# Nanobody substitutions against a GntR family transcriptional regulator

The target is a GntR family transcriptional regulator from Eubacteriales.

Target sequence: MAFEEGVSIYLQVARMVEDDILAGRLGAEDPVPSTNAFARHFNINPATVAKGFALLVDEGIIYKRRGLGMFVTPQGREIVRGKRRRTFFETRIPALCAEARALGVEPAQFAAAVRNCMEQNGGEKI

Starting nanobody, numbered sequentially along the chain: QVQLVESGGGLVQAGGSLRLSCAASGSIFSGRYMGWYRQAPGKQRELVAAIYSLGIIDYADSVKGRFTLSRDNAKNTVYLQMNSLKPEDTAVYYCNVTNGEEYWGQGTQVTVSS

Computed backbone of the complex, before any changes:
């Protein structure tokens, strides 16, 4: 199972869809799997999937087409990107810095390691 | 920009089998949505089977257990194996691919005689 224990399943459902949107595997106007198909594939409650999808709808990331299911909005990727960037800089980076300080990593050493990591990967394109 | 090449339709007796294929070309990705829809005369186009980016496959209830969808990501090709065909499966079958825009094949006729 791909789901983490101790984290609400419906939040993880939403995150999985967001990850595909960010990676470009799920693009603007692409169909999103039905709640039943998603639930069957991951062996989880369809109501839980629907709750995760409802979050994405409320945020303008996906939308419903009458009789046809759900689709990614034209602006969905930029909405996800903005949200994930805020979390990245407001939560992930501070947590990483706190760990680095606890391990005695010098700021210059840390910055160089980060720069090297990003340059080695060359950036991901979709 | 995306070209779809459909094949495999035809006339078959009830209980028989057909295999449809849809190859997508152009600048399209591997691993994105690809699927099959069908439309019988006077009816709305309906989903038959699709594969999504997460590897999730969806089937219409009317074809579960009889139709099998598979994908070759290296070739950007989706295959639909149709077994135990019934006259009610008679329709034009359309391939659908998305890459920022919706692309549809020209359709291939499947006719199942009793």
């Amino acid at each position: 199972m791909a789901f983490e224990e101790g984290v609400s399943i419906y939040l993880q459902v939403a995150r999985m869809v967001e990850d595909d949107i960010l990676a470009g595997r799920l693009g603007a106007e692409d169909p999103v799997p039905s709640t039943n198909a998603f639930a069957r594939h991951f062996n989880i409650n369809p109501a839980t999937v629907a709750k995760g999808f409802a979050l994405l709808v409320d945020e303008g990331i996906i939308y419903k087409r009458r009789g046809l299911g759900m689709f990614v909005t034209p602006q969905g990727r930029e909405i996800v990107r903005g949200k994930r960037r805020r979390t990245f800089f407001e939560t992930r980076i501070p947590a990483l810095c706190a760990e680095a300080r606890a391990l005695g990593v010098e700021p210059a050493q840390f910055a160089a390691a980060v720069r090297n990591c990003m340059e080695q990967n060359g950036g991901e394109k979709i | 920009q995306v070209q779809l090449v459909e094949s495999g339709g035809g006339l078959v007796q009830a209980g028989g089998s057909l295999r449809l294929s849809c190859a997508a070309s152009g600048s399209i990705f591997s691993g994105r949505y690809m699927g099959w829809y069908r439309q019988a005369p006077g009816k709305q186009r309906e989903l038959v089977a699709a594969i999504y980016s997460l590897g999730i496959i969806d089937y219409a209830d009317s074809v579960k257990g009889r139709f099998t969808l598979s994908r070759d990501n290296a070739k950007n090709t989706v295959y639909l194996q149709m077994n135990s065909l019934k006259p009610e499966d008679t329709a034009v079958y359309y391939c659908n691919v998305t890459n920022g825009e919706e692309y549809w094949g020209q359709g291939t006729q499947v006719t199942v005689s009793s």

All structures and binding outcomes here are predictions from computer models, not measurements.

## 1. S53E and I57A

In the binder's CDR2, Ser53 hydrogen-bonds to target Asp20, and Ile57 grazes target Ala37. Built from the starting design, this mutant is predicted to be a much weaker binder and is dropped. It cannot be placed reliably on the target. A glutamate beside Asp20 could cause charge repulsion, although I57A may also contribute.

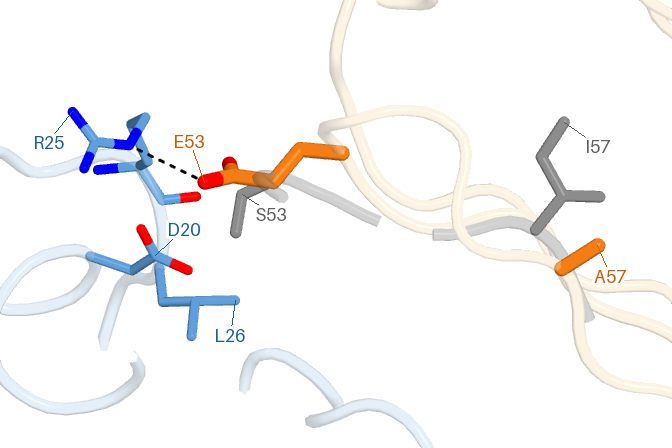
The S53E and I57A sites with target Asp20, Arg25 and Leu26; in close-ups, old side chains are gray, new ones orange and target residues blue. Throughout, dashed lines are the polar contacts of just the one model drawn; the description keeps to bonds found in a majority of the models.

## 2. R32V and S53H

Binder Arg32, in CDR1, rests against target Arg25 and forms a salt bridge with Asp30, while binder Ser53 bonds to target Asp20. Put simply, the pair is predicted to make the binder stick less tightly, so the starting design remains the current lead. No dependable binding geometry emerges. Valine cannot form the salt bridge, and histidine may be too bulky for position 53.

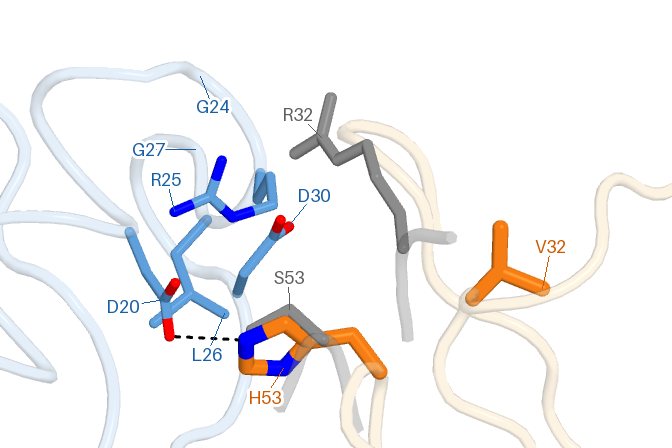
R32V and S53H with target Asp20, Arg25, Leu26 and Asp30.

## 3. S53E and D58E

The Ser53 substitution is now paired with one at CDR2 Asp58, which hydrogen-bonds to target Ser34 and contacts Ala37. If both are applied, binding is expected to fall sharply, and the mutant is set aside. Its position on the target is uncertain. Glutamate 53 may again be repelled by target Asp20, and the extra methylene at 58 could misplace the carboxylate.

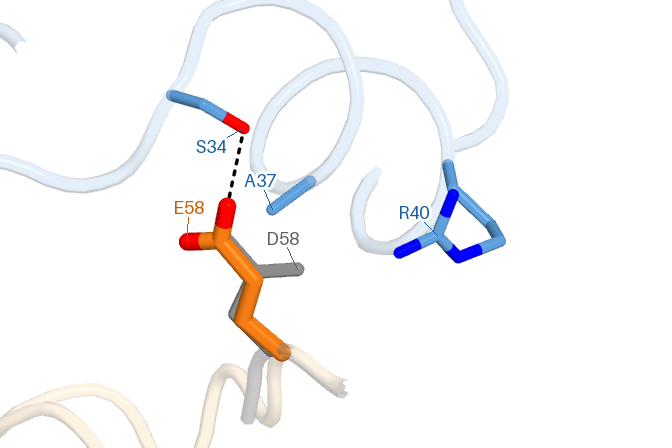
D58E with target Ser34, Ala37 and Arg40.

## 4. Y33K and S53A

Binder Tyr33, in CDR1, lies against target Pro31, and binder Ser53 bonds to target Asp20. Given these two substitutions, predicted binding rises greatly, and the mutant becomes the current lead.

Lys33 contacts target Leu26 as well as Pro31, and Ala53 meets target Arg25. Binder Tyr52 gains contact with target Leu26 and a hydrogen bond to the Pro31 backbone, while binder Leu54 reaches target Met16. The salt bridge from binder Arg32 disappears, as does an unfavorable approach of binder Lys64 to target Arg40. A slimmer chain at 33 and a small one at 53 may let CDR2 seat more closely, but neither can be credited alone.

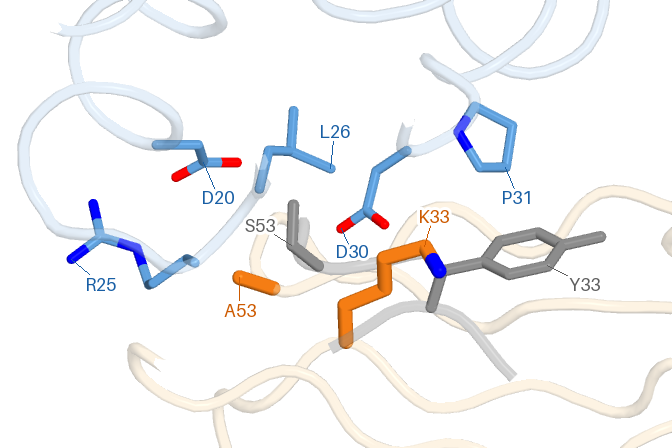
Y33K and S53A with target Asp20, Arg25, Leu26, Asp30 and Pro31.

## 5. I56F and G100A

Binder Ile56, in CDR2, sits among target Pro33, Ala37, Phe38, His41 and Phe42. Gly100, in CDR3, shares a backbone hydrogen bond with target Gly24. In the models, these substitutions appear to compromise binding severely, and neither is kept.

Phe56 touches the same residues, but the binder shifts. Ala100 bonds through backbone to target Arg65, and binder Lys33 to the target Leu68 backbone. Binder Tyr52 and Ala53 lose their recently gained contacts. The larger ring may not fit this hydrophobic patch without displacing the binder.

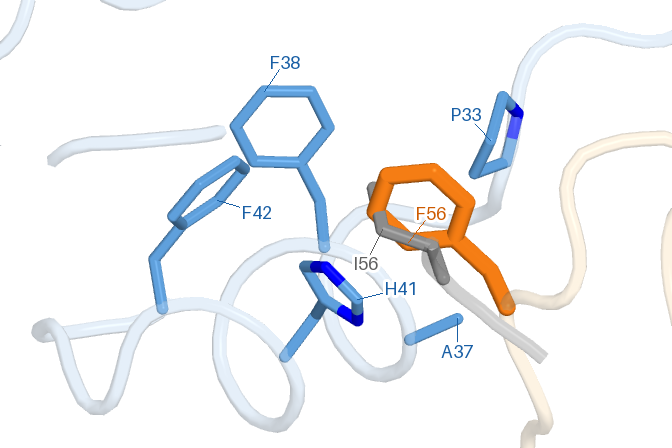
I56F with target Pro33, Ala37, Phe38, His41 and Phe42.

## 6. I28T and N99D

Binder Ile28, in CDR1, has no persistent target contact, and CDR3 Asn99 only brushes target Gly24. For this pair, the predicted binding verdict is favorable, and the mutant takes over as the current lead. Thr28 also stays clear of the target, and Asp99 remains marginal, so the contacts do not explain the gain.

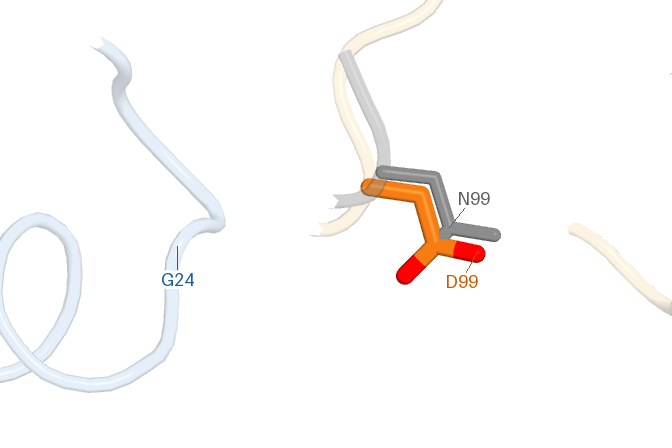
N99D with target Gly24.

## 7. Y52F and I56N

Binder Tyr52, in CDR2, covers target Leu26, Pro31, Val32 and Pro33 and hydrogen-bonds to the Pro31 backbone. Binder Ile56 occupies the hydrophobic patch around target Phe38. Built from the current lead, the mutant is a far weaker binder by prediction and is discarded. The modelled complex is unreliable. Phenylalanine lacks tyrosine's hydrogen-bonding hydroxyl, and asparagine puts a polar amide in largely nonpolar surroundings; either could account for the loss.

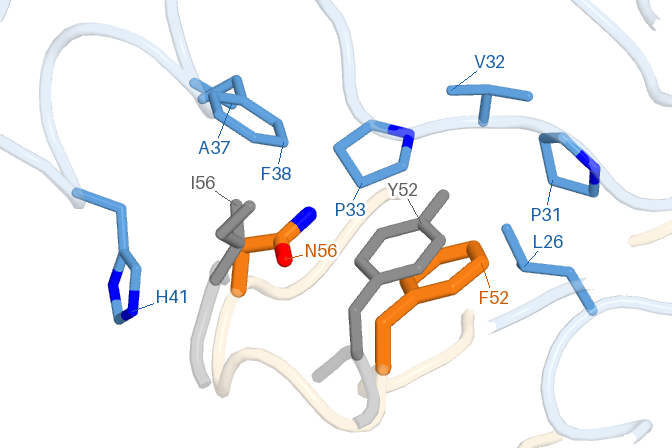
Y52F and I56N with target Leu26, Pro31, Pro33, Phe38 and His41.

## 8. Y52I and D58S

Binder Tyr52 lies along the target's Pro31 loop, and binder Asp58 bonds to both the side chain and backbone of target Ser34. In short, the mutant is expected to hold the target much less tightly and is not retained. No clear binding mode is found. Isoleucine lacks the ring and hydroxyl, and serine is probably too short to replace the carboxylate.

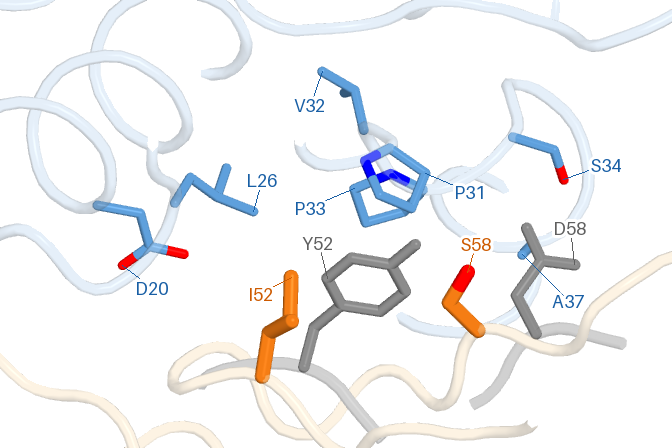
Y52I and D58S with target Leu26, Pro31, Pro33, Ser34 and Ala37.

## 9. Y52P and G100S

Binder Tyr52 and Gly100 hydrogen-bond to the target backbone at Pro31 and Gly24, respectively. With these substitutions applied, computed binding goes down steeply, and the current lead stands. The mutant has no trustworthy placement. Proline removes the aromatic surface and may distort CDR2, while the effect of Ser100 cannot be separated.

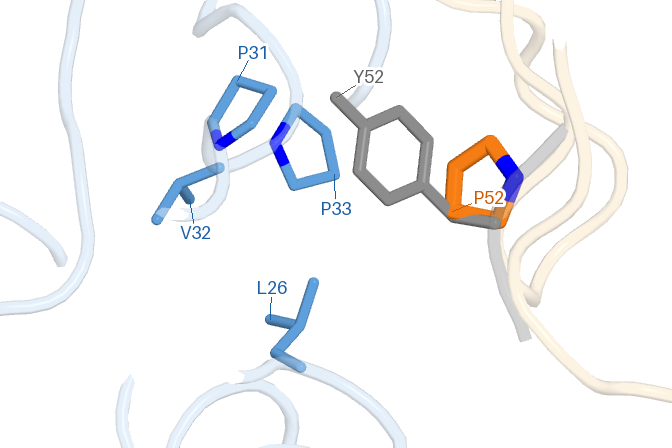
Y52P, laid onto the earlier design's pose, with target Leu26, Pro31, Val32 and Pro33.

## 10. L54E and D99Q

Binder Leu54, in CDR2, contacts target Met16 and Phe38 and makes a backbone hydrogen bond to His41. Binder Asp99 skims target Gly24. Predicted binding drops markedly with this pair, which is not carried forward.

Glu54 lies against target Leu26 and Pro33, close to the like charge of Asp20. Gln99 only grazes target Glu29, Asp30 and Pro31, and binder Ala53 loses target Arg25. Trading hydrophobic contact for charge repulsion at 54 is the likelier cause.

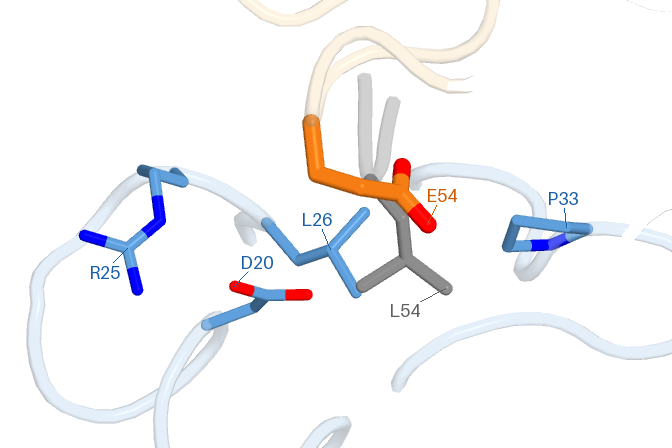
L54E, with the old binder laid onto the new pose, beside target Asp20, Arg25, Leu26 and Pro33.

## 11. G55I and G100D

Binder Gly55, in CDR2, lightly touches target His41, and binder Gly100 bonds to the target Gly24 backbone. The calculations suggest that this pair greatly impairs binding, and it is left behind. The binder's orientation is unresolved. Glycine permits backbone angles that a branched residue disfavors, so Ile55 may strain the turn between Leu54 and Ile56, though Asp100 could contribute.

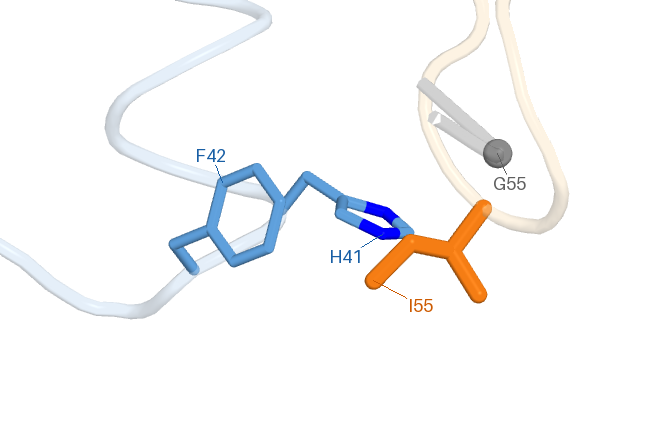
G55I, laid onto the earlier design's pose, with target His41 and Phe42.

## 12. M34S and E102S

Binder Met34, in CDR1, makes no lasting target contact, while CDR3 Glu102 sits near the like-charged target Asp30. The modelled verdict on binding is favorable, making this mutant the current lead.

Ser102 hydrogen-bonds to target Asp30, and binder framework residue Tyr37 gains contact with target Pro31. Binder Ser34 remains away from the target. Replacing repulsion with a hydrogen bond plausibly explains the gain, although an indirect effect of M34S is possible.

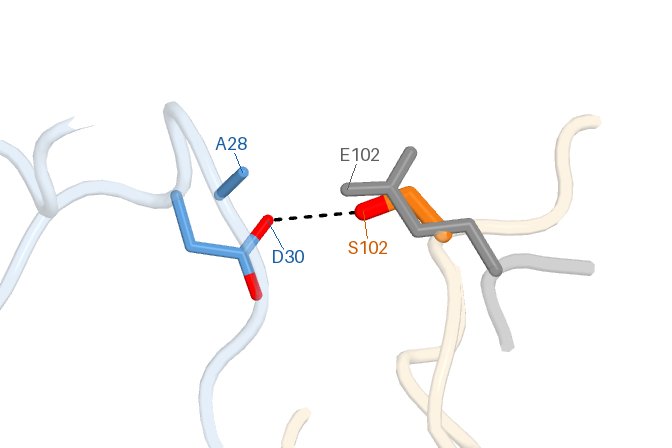
E102S with target Ala28 and Asp30.

## 13. D58S and D99N

Binder Asp58 hydrogen-bonds to target Ser34 and contacts Ala37, whereas binder Asp99 just reaches target Gly24. Relative to the current lead, this mutant is predicted to be the weaker binder and is dropped. Ser58 only brushes its former partners, and Asn99 stays peripheral. The missing hydrogen bonds are the most evident cause, but D99N also reverses part of an earlier favorable pair.

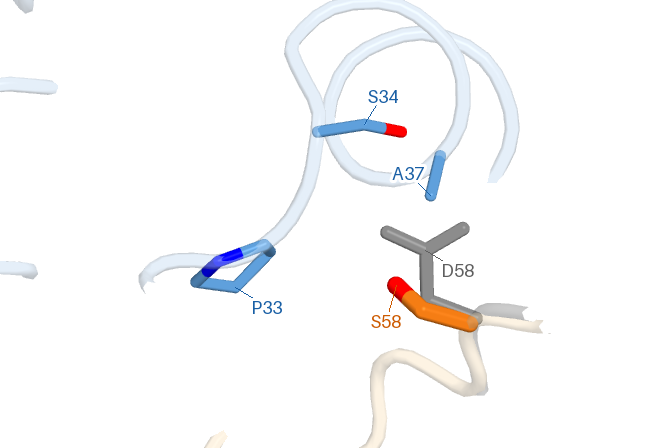
D58S with target Pro33, Ser34 and Ala37.

## 14. Y52S and G100E

Binder Tyr52 spans target Leu26 and Pro31 through Pro33, now bonding to the backbone of both Pro31 and Val32. Binder Gly100 pairs with target Gly24. Simply stated, the mutant is expected to stick far less tightly, and it is not adopted.

Ser52 retains only slight contact with target Pro33. Glu100 keeps the backbone bond and adds a salt bridge to target Arg77, which apparently cannot offset the loss of the tyrosine.

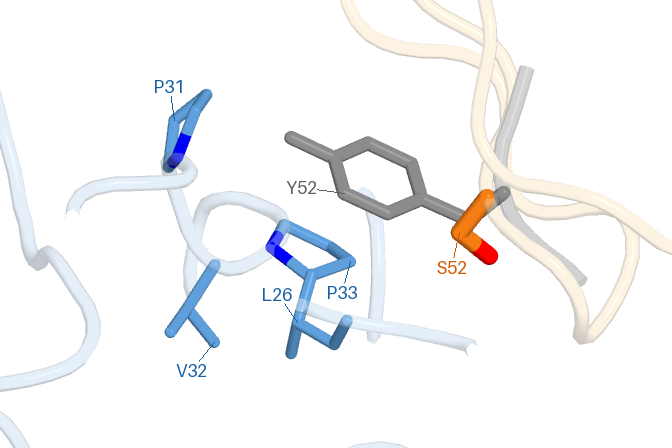
Y52S with target Leu26, Pro31, Val32 and Pro33.

## 15. L54Q and D58Y

Binder Leu54 rests on target Met16 and Phe38, and binder Asp58 bonds to target Ser34. If both are replaced in this way, predicted binding goes down substantially, so the current lead is unchanged.

Gln54 hydrogen-bonds to target Asp20, contacts Phe42 and keeps the backbone bond to His41. Tyr58 leaves target Ser34 for Pro31, which binder Lys33 and Tyr37 no longer touch. Salt bridges form from binder Lys33 to target Asp30 and from binder Asp99 to target Arg25. These new polar contacts seem a poor exchange for the original packing and Ser34 bonds.

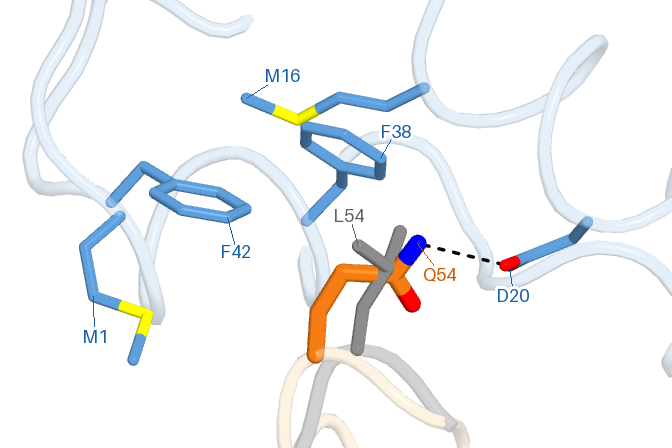
L54Q with target Met1, Met16, Asp20, Phe38 and Phe42.

## 16. D58S and G100I

Binder Asp58 holds target Ser34, and binder Gly100 bonds to target Gly24. Given this pair, computed binding drops, and the mutant is set aside. Ile100 preserves the backbone bond, but Ser58 merely grazes target Pro33, Ser34 and Ala37. As in mutant 13, the result is consistent with a need for aspartate's hydrogen bonds.

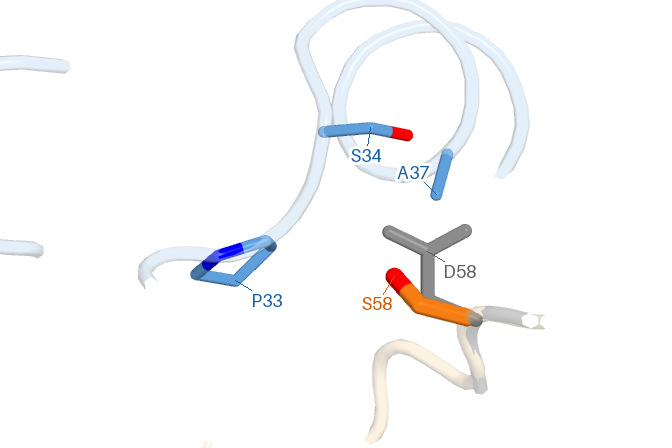
D58S with target Pro33, Ser34 and Ala37.

## 17. Y52L and D99E

Binder Tyr52 covers and hydrogen-bonds to the target's Pro31 loop, while binder Asp99 has only glancing contact with target Gly24. According to the models, the pair appears to weaken binding greatly, and it is not kept. No credible complex results. Leucine is hydrophobic but offers neither a flat ring nor a hydroxyl, which probably matters more than lengthening the peripheral acid.

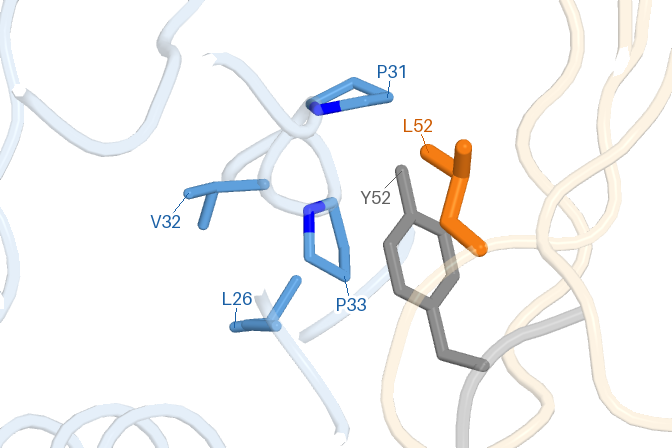
Y52L with target Leu26, Pro31, Val32 and Pro33.

## What the predictions favor

The best design is mutant 12, carrying I28T, Y33K, M34S, S53A, N99D and E102S. Its interface is modelled with confidence, and its predicted binding is far stronger than that of the starting design.

Final sequence: QVQLVESGGGLVQAGGSLRLSCAASGSTFSGRKSGWYRQAPGKQRELVAAIYALGIIDYADSVKGRFTLSRDNAKNTVYLQMNSLKPEDTAVYYCNVTDGESYWGQGTQVTVSS

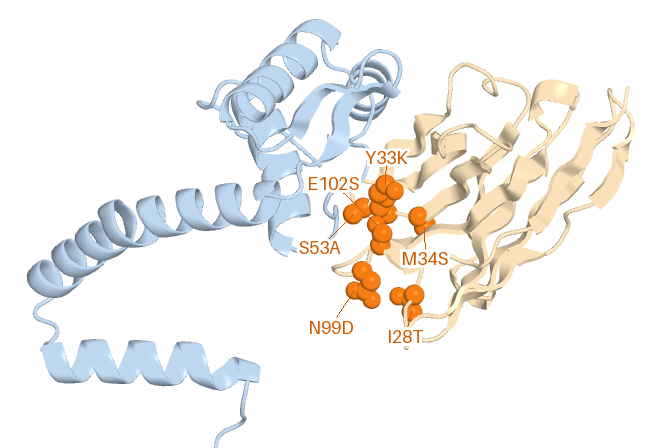
The final complex, with the target pale blue, the binder pale orange and side chains that differ from the start as orange spheres.

Because every mutant carries two substitutions, preferences at single positions are inferences. CDR2 carries most of the interface. The predictions favor tyrosine at binder position 52, to cover and hydrogen-bond to the target's Pro31 loop, and a small residue at 53. They favor aliphatic Leu54 and Ile56, joined by Gly55, against the helical patch around target Phe38, and Asp58 for bonding to target Ser34.

Around this core, binder Lys33, Tyr37 and Leu47 contact target Pro31, while the neutral hydroxyl residues Thr98 and Ser102 suit target Asp30. Binder position 100 bonds to target Gly24 through its backbone, and no mutant that replaces its glycine is an improvement.

The predictions argue against acidic side chains near target Asp20 or Asp30, polar replacements at binder positions 54 and 56, added bulk at 53, 55 or 56, and giving up Tyr52 or Asp58, even when new salt bridges form elsewhere.